Client: What chemical problem does this site on a bacterial cyclophilin-like domain-containing protein pose?

Consultant: Its strands and loops mix aromatic and aliphatic side chains with acids and serines. A binder has to cover the oily parts while leaving polar groups with partners or access to water. The structures and outcomes discussed here are all computed, not measured.

Client: The target sequence is: MINIRITAGGQSFQAKLYDNETTRVFLELLPMTVDMGELNGNEKYAYLSNSLPVNAGNPSTIHTGDIMLFGSDCLVLFYEDFSTSYSYTTIGYVEDISGFKESLGGGSVQVGFSID

The starting antibody Fv is: VH: QVQLVQSGAEVKKPGASVKVSCKASGYTVTNSEIHWVRQAPGQGLEWMGYINTDIGTPKYNEKFKGKATMTSDTSASTAYMELSSLRSDDTAVYYCARGKSPYSGFEYWGQGTTVTVSS VL: DIVMTQSPSTLSASVGDRVTITCKASQSILIYLAWYQQKPGKAPKLLISDADSLESGVPSRFSGSGSGTEFTLTISSLQPDDFATYFCQQYFTGPRTFGQGTKLEIK

Predicted starting complex, target first:
């Protein structure tokens, strides 16, 4: 597991990344700040400038704080718990989700990703 | 109902530039992305890139970097694509398109803008 | 980039025929494939999403199937309105890519 920091809405959150081929390439993009769009009332998304390795599967259940990849370049940051039929590549998760949803807000949001 | 209305046909000489507009109208949708798709005469469809009209940040297909510049006017719900240094092989119909979500194909298409580049 | 290869390039058929168009991806796109119909001078029209999900208002004679790298569009009983060009498109791996198209002609 690799520790990173996520910043949004003036708040900072610790996250852990799984150790896999996708996350090794993802870490090469950090530090980065991305403008993330709102989707479905349960996630924020952004298209990355570079494609990442894909190892997609259906997680069945999403948890608040999950960080995943749709396809090869769509980074997804979840802020609700729900069931999904979509396939994602797993990247990591936010450890302490207290205040996480609130920091993301209801619309587009700028989110920072950095190695701690 | 979402509608995408594009600017009219253009005839240009080689070396010129052209700017195509795509105005979204109808009720508000959650996906603010406008994609651009090219179709040369008698040819297939080619994705050029997109812009999020709320954020204004484009993403380009590598093939079209330096050729296309995508911008937006958030207050008018309008996206623009400018093609620079036009050549005869830039002659095509240019469509704007939008899907229901980032996870989907394109449900909504503009009517297309024909750009003809001739000497 | 994922290459989408359609076959056949041109298909001649009569009203009432069953037709099948295939689309092959150069690597797996799971189910994230759309089919479009395009008539001359018109924008493409989305027919099918997620390989097999029929879009609202599209006639039930249209169907899609497949996953991974191989996909089919089937028209069970061809109608005069169905003579058009058909494109597949993947939206799983960027950049989004289209097949070269299949022109469906009368006769």
């Amino acid at each position: 597991m690799i520790n990173i920091r996520i910043t949004a809405g003036g708040q900072s959150f610790q996250a852990k990344l799984y150790d896999n081929e996708t996350t090794r390439v993802f870490l090469e993009l950090l530090p980065m700040t991305v403008d993330m769009g709102e989707l479905n009332g349960n996630e924020k998304y952004a298209y990355l400038s570079n494609s990442l390795p894909v190892n997609a599967g259906n997680p069945s259940t999403i948890h608040t704080g999950d960080i995943m990849l749709f396809g090869s370049d769509c980074l997804v940051l979840f802020y609700e718990d729900f069931s999904t039929s979509y396939s994602y590549t797993t990247i990591g998760y936010v450890e302490d989700i207290s205040g996480f949803k609130e920091s993301l807000g209801g619309g587009s949001v700028q989110v920072g990703f950095s190695i701690d | 109902q979402v509608q995408l209305v594009q600017s009219g046909a253009e005839v240009k000489k080689p070396g010129a530039s052209v700017k195509v507009s795509c105005k979204a109208s109808g009720y508000t949708v959650t996906n603010s992305e406008i994609h651009w798709v090219r179709q040369a005469p008698g040819q297939g469809l080619e994705w050029m890139g997109y812009i999020n009209t709320d954020i204004g940040t484009p993403k380009y297909n590598e093939k079209f970097k330096g050729k296309a510049t995508m911008t937006s006017d958030t207050s008018a719900s309008t996206a623009y694509m400018e093609l620079s240094s036009l050549r005869s092989d830039d002659t095509a119909v240019y469509y704007c398109a939008r899907g229901k979500s980032p996870y989907s194909g394109f449900e909504y298409w503009g009517q297309g803008t024909t750009v003809t580049v001739s000497s | 980039d994922i290459v989408m290869t359609q076959s056949p390039s041109t298909l001649s058929a009569s009203v009432g025929d069953r037709v099948t168009i295939t689309c092959k991806a150069s690597q797996s796109i799971l189910i994230y494939l759309a089919w479009y119909q395009q008539k001359p001078g018109k924008a493409p029209k989305l027919l099918i999403s997620d390989a097999d999900s029929l879009e609202s208002g599209v006639p039930s004679r249209f169907s899609g199937s497949g996953s991974g790298t191989e996909f089919t569009l089937t028209i069970s009983s061809l109608q005069p309105d169905d003579f058009a060009t058909y494109f597949c498109q993947q939206y799983f791996t960027g950049p989004r890519t289209f097949g070269q198209g299949t022109k469906l002609e009368i006769k």

Consultant: H: and L: mark the binder's heavy and light chains, and target residues have no prefix. Numbering is sequential along each chain, not an antibody scheme.

Client: Were the binder to carry H:D54->E in CDR-H2, how would it fare?

Consultant: Likely on par with the start, which remains the current lead. The aspartate has no stable target contact, and the longer glutamate only grazes S108, apparently adding little.

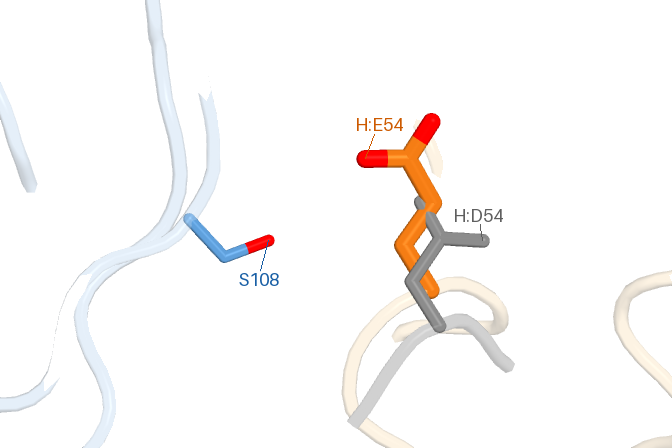
H:D54->E beside target S108, with the old side chain gray, the new one orange and the target blue. Only one of the repeated predictions is pictured each time, with dashes for its possible hydrogen bonds; some don't hold up in repeat predictions, and the text doesn't count them.

Client: What is the effect of L:P95->V in CDR-L3?

Consultant: Positive, as predicted, and this becomes the current lead. Neither residue steadily contacts the target, but L:F92 now rests against S72 and the L:G94 backbone hydrogen-bonds to D73. Meanwhile H:K59 loses its D73 salt bridge and its bond to the backbone of target L48, and L:Y32 leaves Y86. Removing proline's constraint may let the loop settle more favorably.

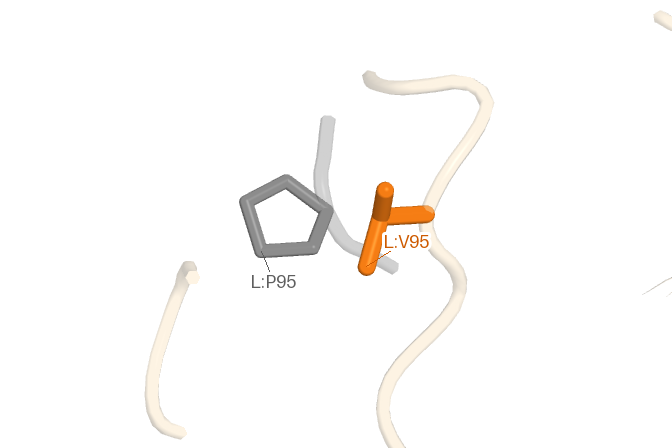
L:P95->V, with no target residue close enough to draw.

Client: Gain, loss or no change from H:I55->K in CDR-H2?

Consultant: A predicted loss. Isoleucine lies against D35 and S108. Lysine trades S108 for M36 and hydrogen-bonds to the D35 backbone, while H:Y103 picks up V76. Those additions may not repay the cost of partly burying a flexible, charged side chain.

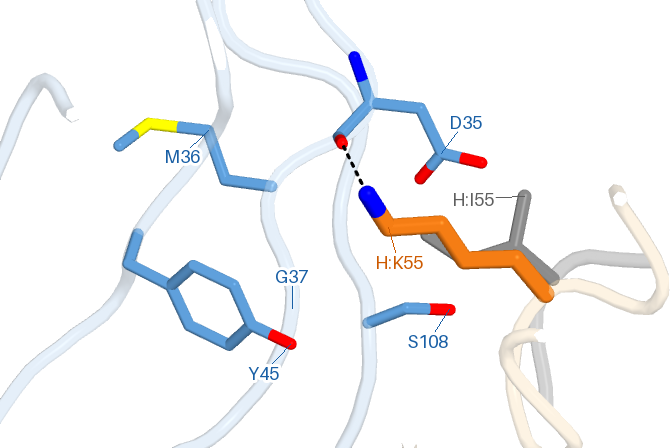
H:I55->K with target D35, M36, G37, Y45 and S108.

Client: Is the L:T93->K variant, in CDR-L3, predicted to be the better binder?

Consultant: No, predicted worse. Threonine brushes S72 and D73, and lysine adds only a faint contact with S51, forming no salt bridge with the nearby acid. These contacts do not explain the decline.

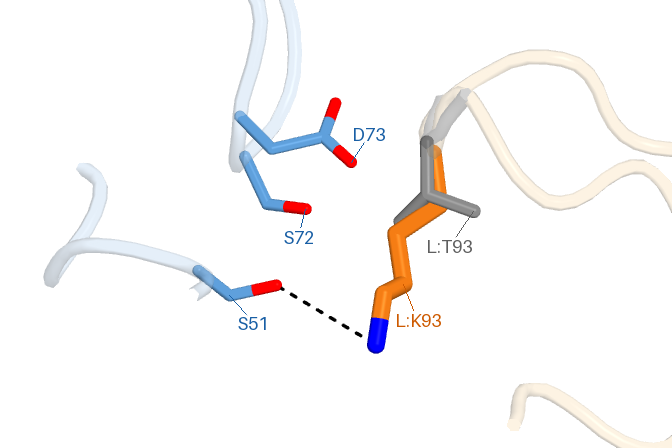
L:T93->K with target S51, S72 and D73.

Client: Does H:D54->Y in CDR-H2 improve affinity?

Consultant: No, predicted affinity drops. Aspartate in the current lead just skims S108, and tyrosine does no more. Since glutamate is tolerated, this position may suit an acid better than a large ring with little to lean on.

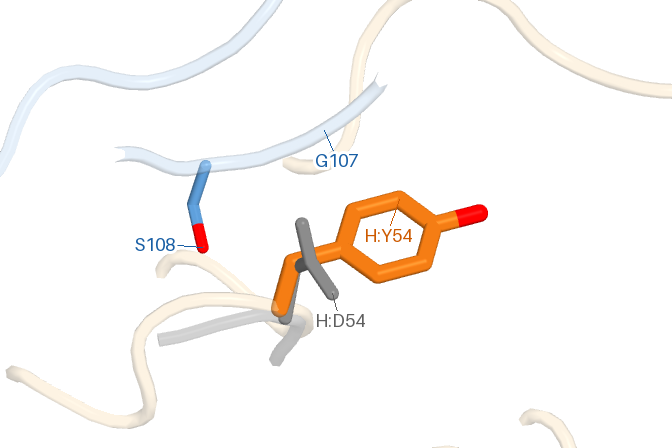
H:D54->Y with target G107 and S108.

Client: Would H:Y50->F in CDR-H2 strengthen the binder's grip?

Consultant: Yes, modelled binding strengthens, and the substitution joins L:P95->V in the current lead. Both rings sit against target Y47. Phenylalanine lacks only the hydroxyl, so it plausibly keeps the aromatic contact without the cost of stripping water from a polar group.

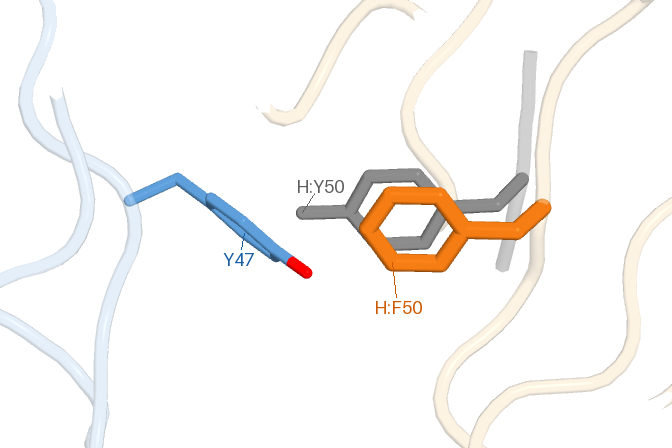
H:Y50->F with target Y47.

Client: How would the binder fare with H:Y103->L in CDR-H3?

Consultant: Likely worse than the current lead. Tyrosine nestles among target L39, F70 and Y86 and hydrogen-bonds to E43. Leucine keeps only F70 of these, meeting Y47 and C74 instead. A smaller, branched side chain seems to fill this pocket less well than a flat ring.

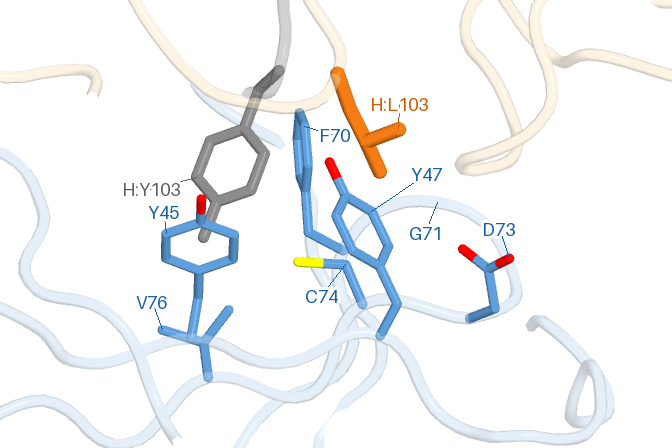
H:Y103->L with target residues including Y47, F70 and C74.

Client: What does L:Y32->K in CDR-L1 do to binding?

Consultant: The predicted effect is strongly negative. Tyrosine lies against F70 and hydrogen-bonds to the S87 backbone. The lysine variant cannot be placed reliably, so its contacts are unknown, though losing both interactions is a plausible cause.

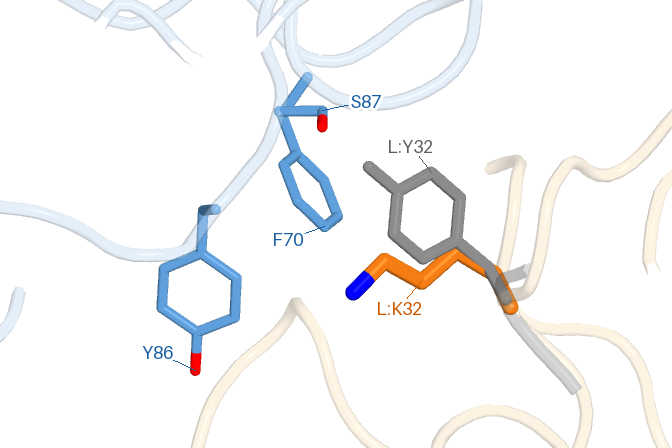
L:Y32->K with target F70, Y86 and S87.

Client: Gain, loss or no change from L:Y32->F at the same position?

Consultant: A large computed loss. Phenylalanine retains F70 and adds G71, but has no hydroxyl to offer the S87 backbone. Together with the lysine trial, this suggests that the hydroxyl matters and a ring alone is insufficient.

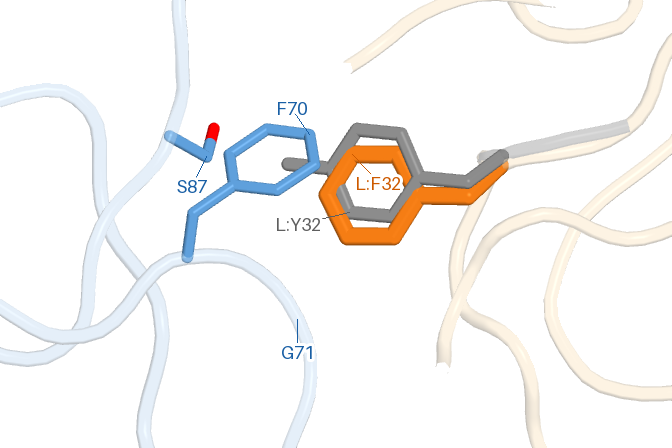
L:Y32->F with target F70, G71 and S87.

Client: Is H:Y103->K in CDR-H3 expected to make a better binder?

Consultant: No, it is expected to be worse. Lysine preserves the contacts with target L39, F70 and Y86, replaces the E43 hydrogen bond with a salt bridge, and hydrogen-bonds to Y88. Burying a charge and giving up the ring probably cost more than those polar interactions return.

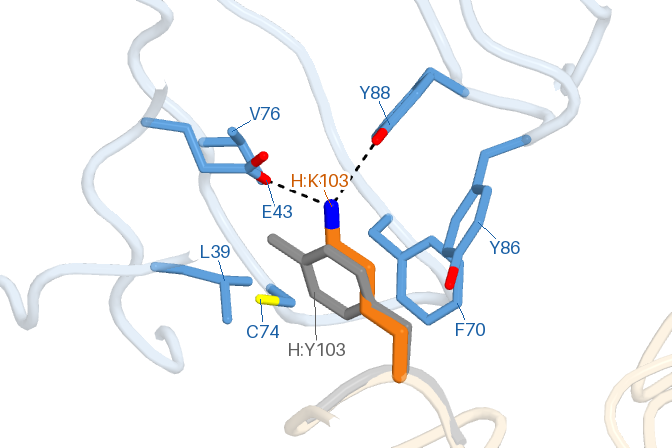
H:Y103->K with target residues including L39, E43, F70, Y86 and Y88.

Client: Does affinity improve with H:S32->G in CDR-H1 plus H:Y103->F and H:S104->Q in CDR-H3?

Consultant: No, predicted affinity is about steady, so the current lead stays. Position H:32 has no lasting target contact either way. H:F103 keeps target L39 and F70 and gains C74, but loses Y86 and the E43 bond. H:Q104 lightly touches Y86, where serine had no stable contact, and L:R96 gains a hydrogen bond to Y47. Gains and losses may cancel, but this trial cannot separate them.

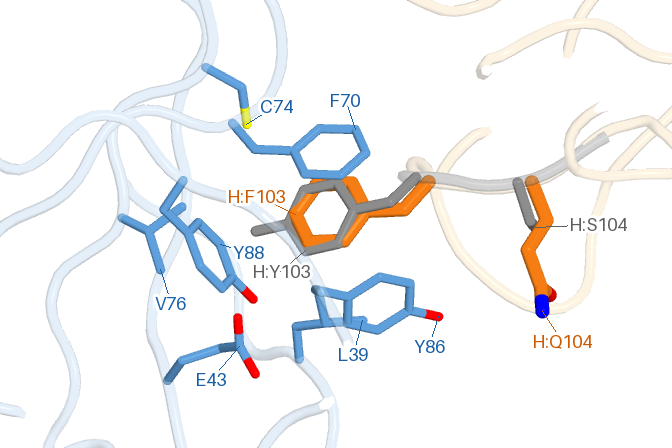
H:Y103->F and H:S104->Q with target residues including L39, E43, F70, C74 and Y86.

Client: Would L:Y91->M in CDR-L3 tighten the grip?

Consultant: No, the modelled grip weakens greatly. Tyrosine only grazes F70, and methionine makes no steady contact, while L:Y32 gains G71 and the L:F92 backbone bonds to S72. The contacts do not account for so large a drop. Perhaps the ring supports the surrounding binder loops.

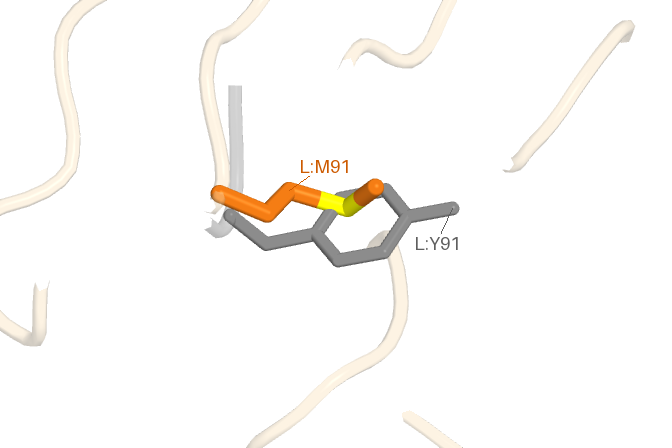
L:Y91->M, with no target residue near enough to show.

Client: Were the binder to carry L:G94->Y in CDR-L3, how would it compare?

Consultant: Likely worse than the current lead. The backbone bond to D73 survives, and both the new ring and H:K59 come to rest on Y47. Since added contact does not help, glycine may be allowing a backbone shape that tyrosine strains.

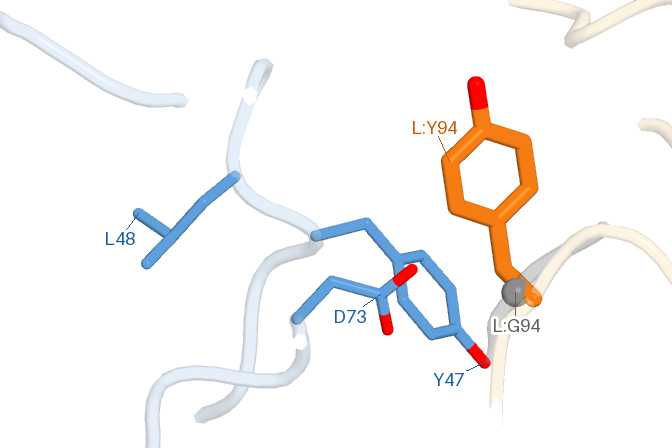
L:G94->Y with target Y47, L48 and D73.

Client: What is the effect of H:N31->D and H:S32->G in CDR-H1, together with H:Y103->F in CDR-H3?

Consultant: Positive in the prediction, and all three enter the current lead. H:D31 settles against Y45, which asparagine only brushed, while H:32 still has no steady contact. H:F103 gives up the E43 bond, keeps target L39, F70 and Y86, and adds C74. New hydrogen bonds join the backbones of H:T30 and N40, and the H:D54 backbone to S108.

The earlier triple shares two of these substitutions and comes out level. The difference could reflect adding H:D31, keeping H:S104 or both, so no single substitution earns the credit.

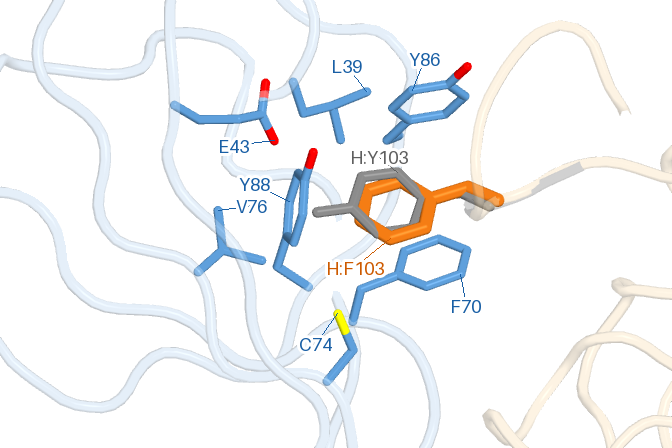
H:Y103->F with target residues including L39, E43, F70, C74 and Y86.

Client: Gain, loss or no change from H:F50->L and H:D54->I in CDR-H2, with H:P102->L in CDR-H3?

Consultant: A large predicted loss. H:L50 still meets Y47, and H:L102 keeps proline's contacts with target L39 and Y45. H:I54 merely skims S108, without the backbone bond. The bond between H:T30 and N40 also goes, H:I55 trades D35 for S108, and H:K59 gains Y47. Losing a ring, an acid and a rigid proline together may shift the heavy chain's fit, but their shares are unknown.

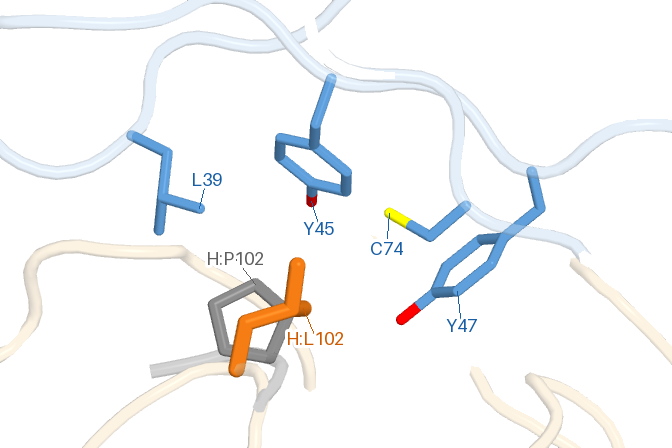
H:P102->L with target L39, Y45, Y47 and C74.

Client: Which design comes out best overall?

Consultant: The one carrying L:P95->V, H:Y50->F, H:N31->D, H:S32->G and H:Y103->F. It is predicted to be far better than the start, with a confidently modelled interface.

Its sequence is: VH: QVQLVQSGAEVKKPGASVKVSCKASGYTVTDGEIHWVRQAPGQGLEWMGFINTDIGTPKYNEKFKGKATMTSDTSASTAYMELSSLRSDDTAVYYCARGKSPFSGFEYWGQGTTVTVSS VL: DIVMTQSPSTLSASVGDRVTITCKASQSILIYLAWYQQKPGKAPKLLISDADSLESGVPSRFSGSGSGTEFTLTISSLQPDDFATYFCQQYFTGVRTFGQGTKLEIK

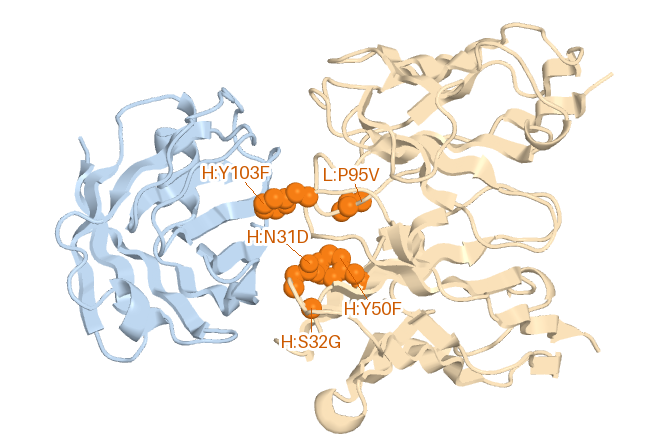
The whole final complex, with the target pale blue, the binder pale orange and side chains that differ from the start as orange spheres.

Client: What does this target want from a binder?

Consultant: The predictions favor aromatic rings on its hydrophobic patches, with hydroxyls chosen site by site. That means phenylalanine at H:50 against Y47, and a ring at H:103 among target L39, F70 and Y86. At L:32, beside F70, they favor tyrosine, although its S87 bond is not evident in the final model.

Around those rings, H:D31 and H:P102 cover Y45, H:I55 lies along D35 to G37, and L:F92 covers V54, G71 and S72. H:E33 hydrogen-bonds to Y45 and Y47, and H:N52 to Y45. The favored loops also offer backbone hydrogen bonds to N40, S72, D73 and S108, with glycine at L:94 and valine at L:95.

The predictions argue against lysine at H:55, H:103, L:32 or L:93, leucine at H:103, and tyrosine at H:54 or L:94. They also disfavor removing the L:Y32 hydroxyl, combining leucines at H:50 and H:102 with isoleucine at H:54, and exchanging L:Y91 for methionine, however little that ring touches the target.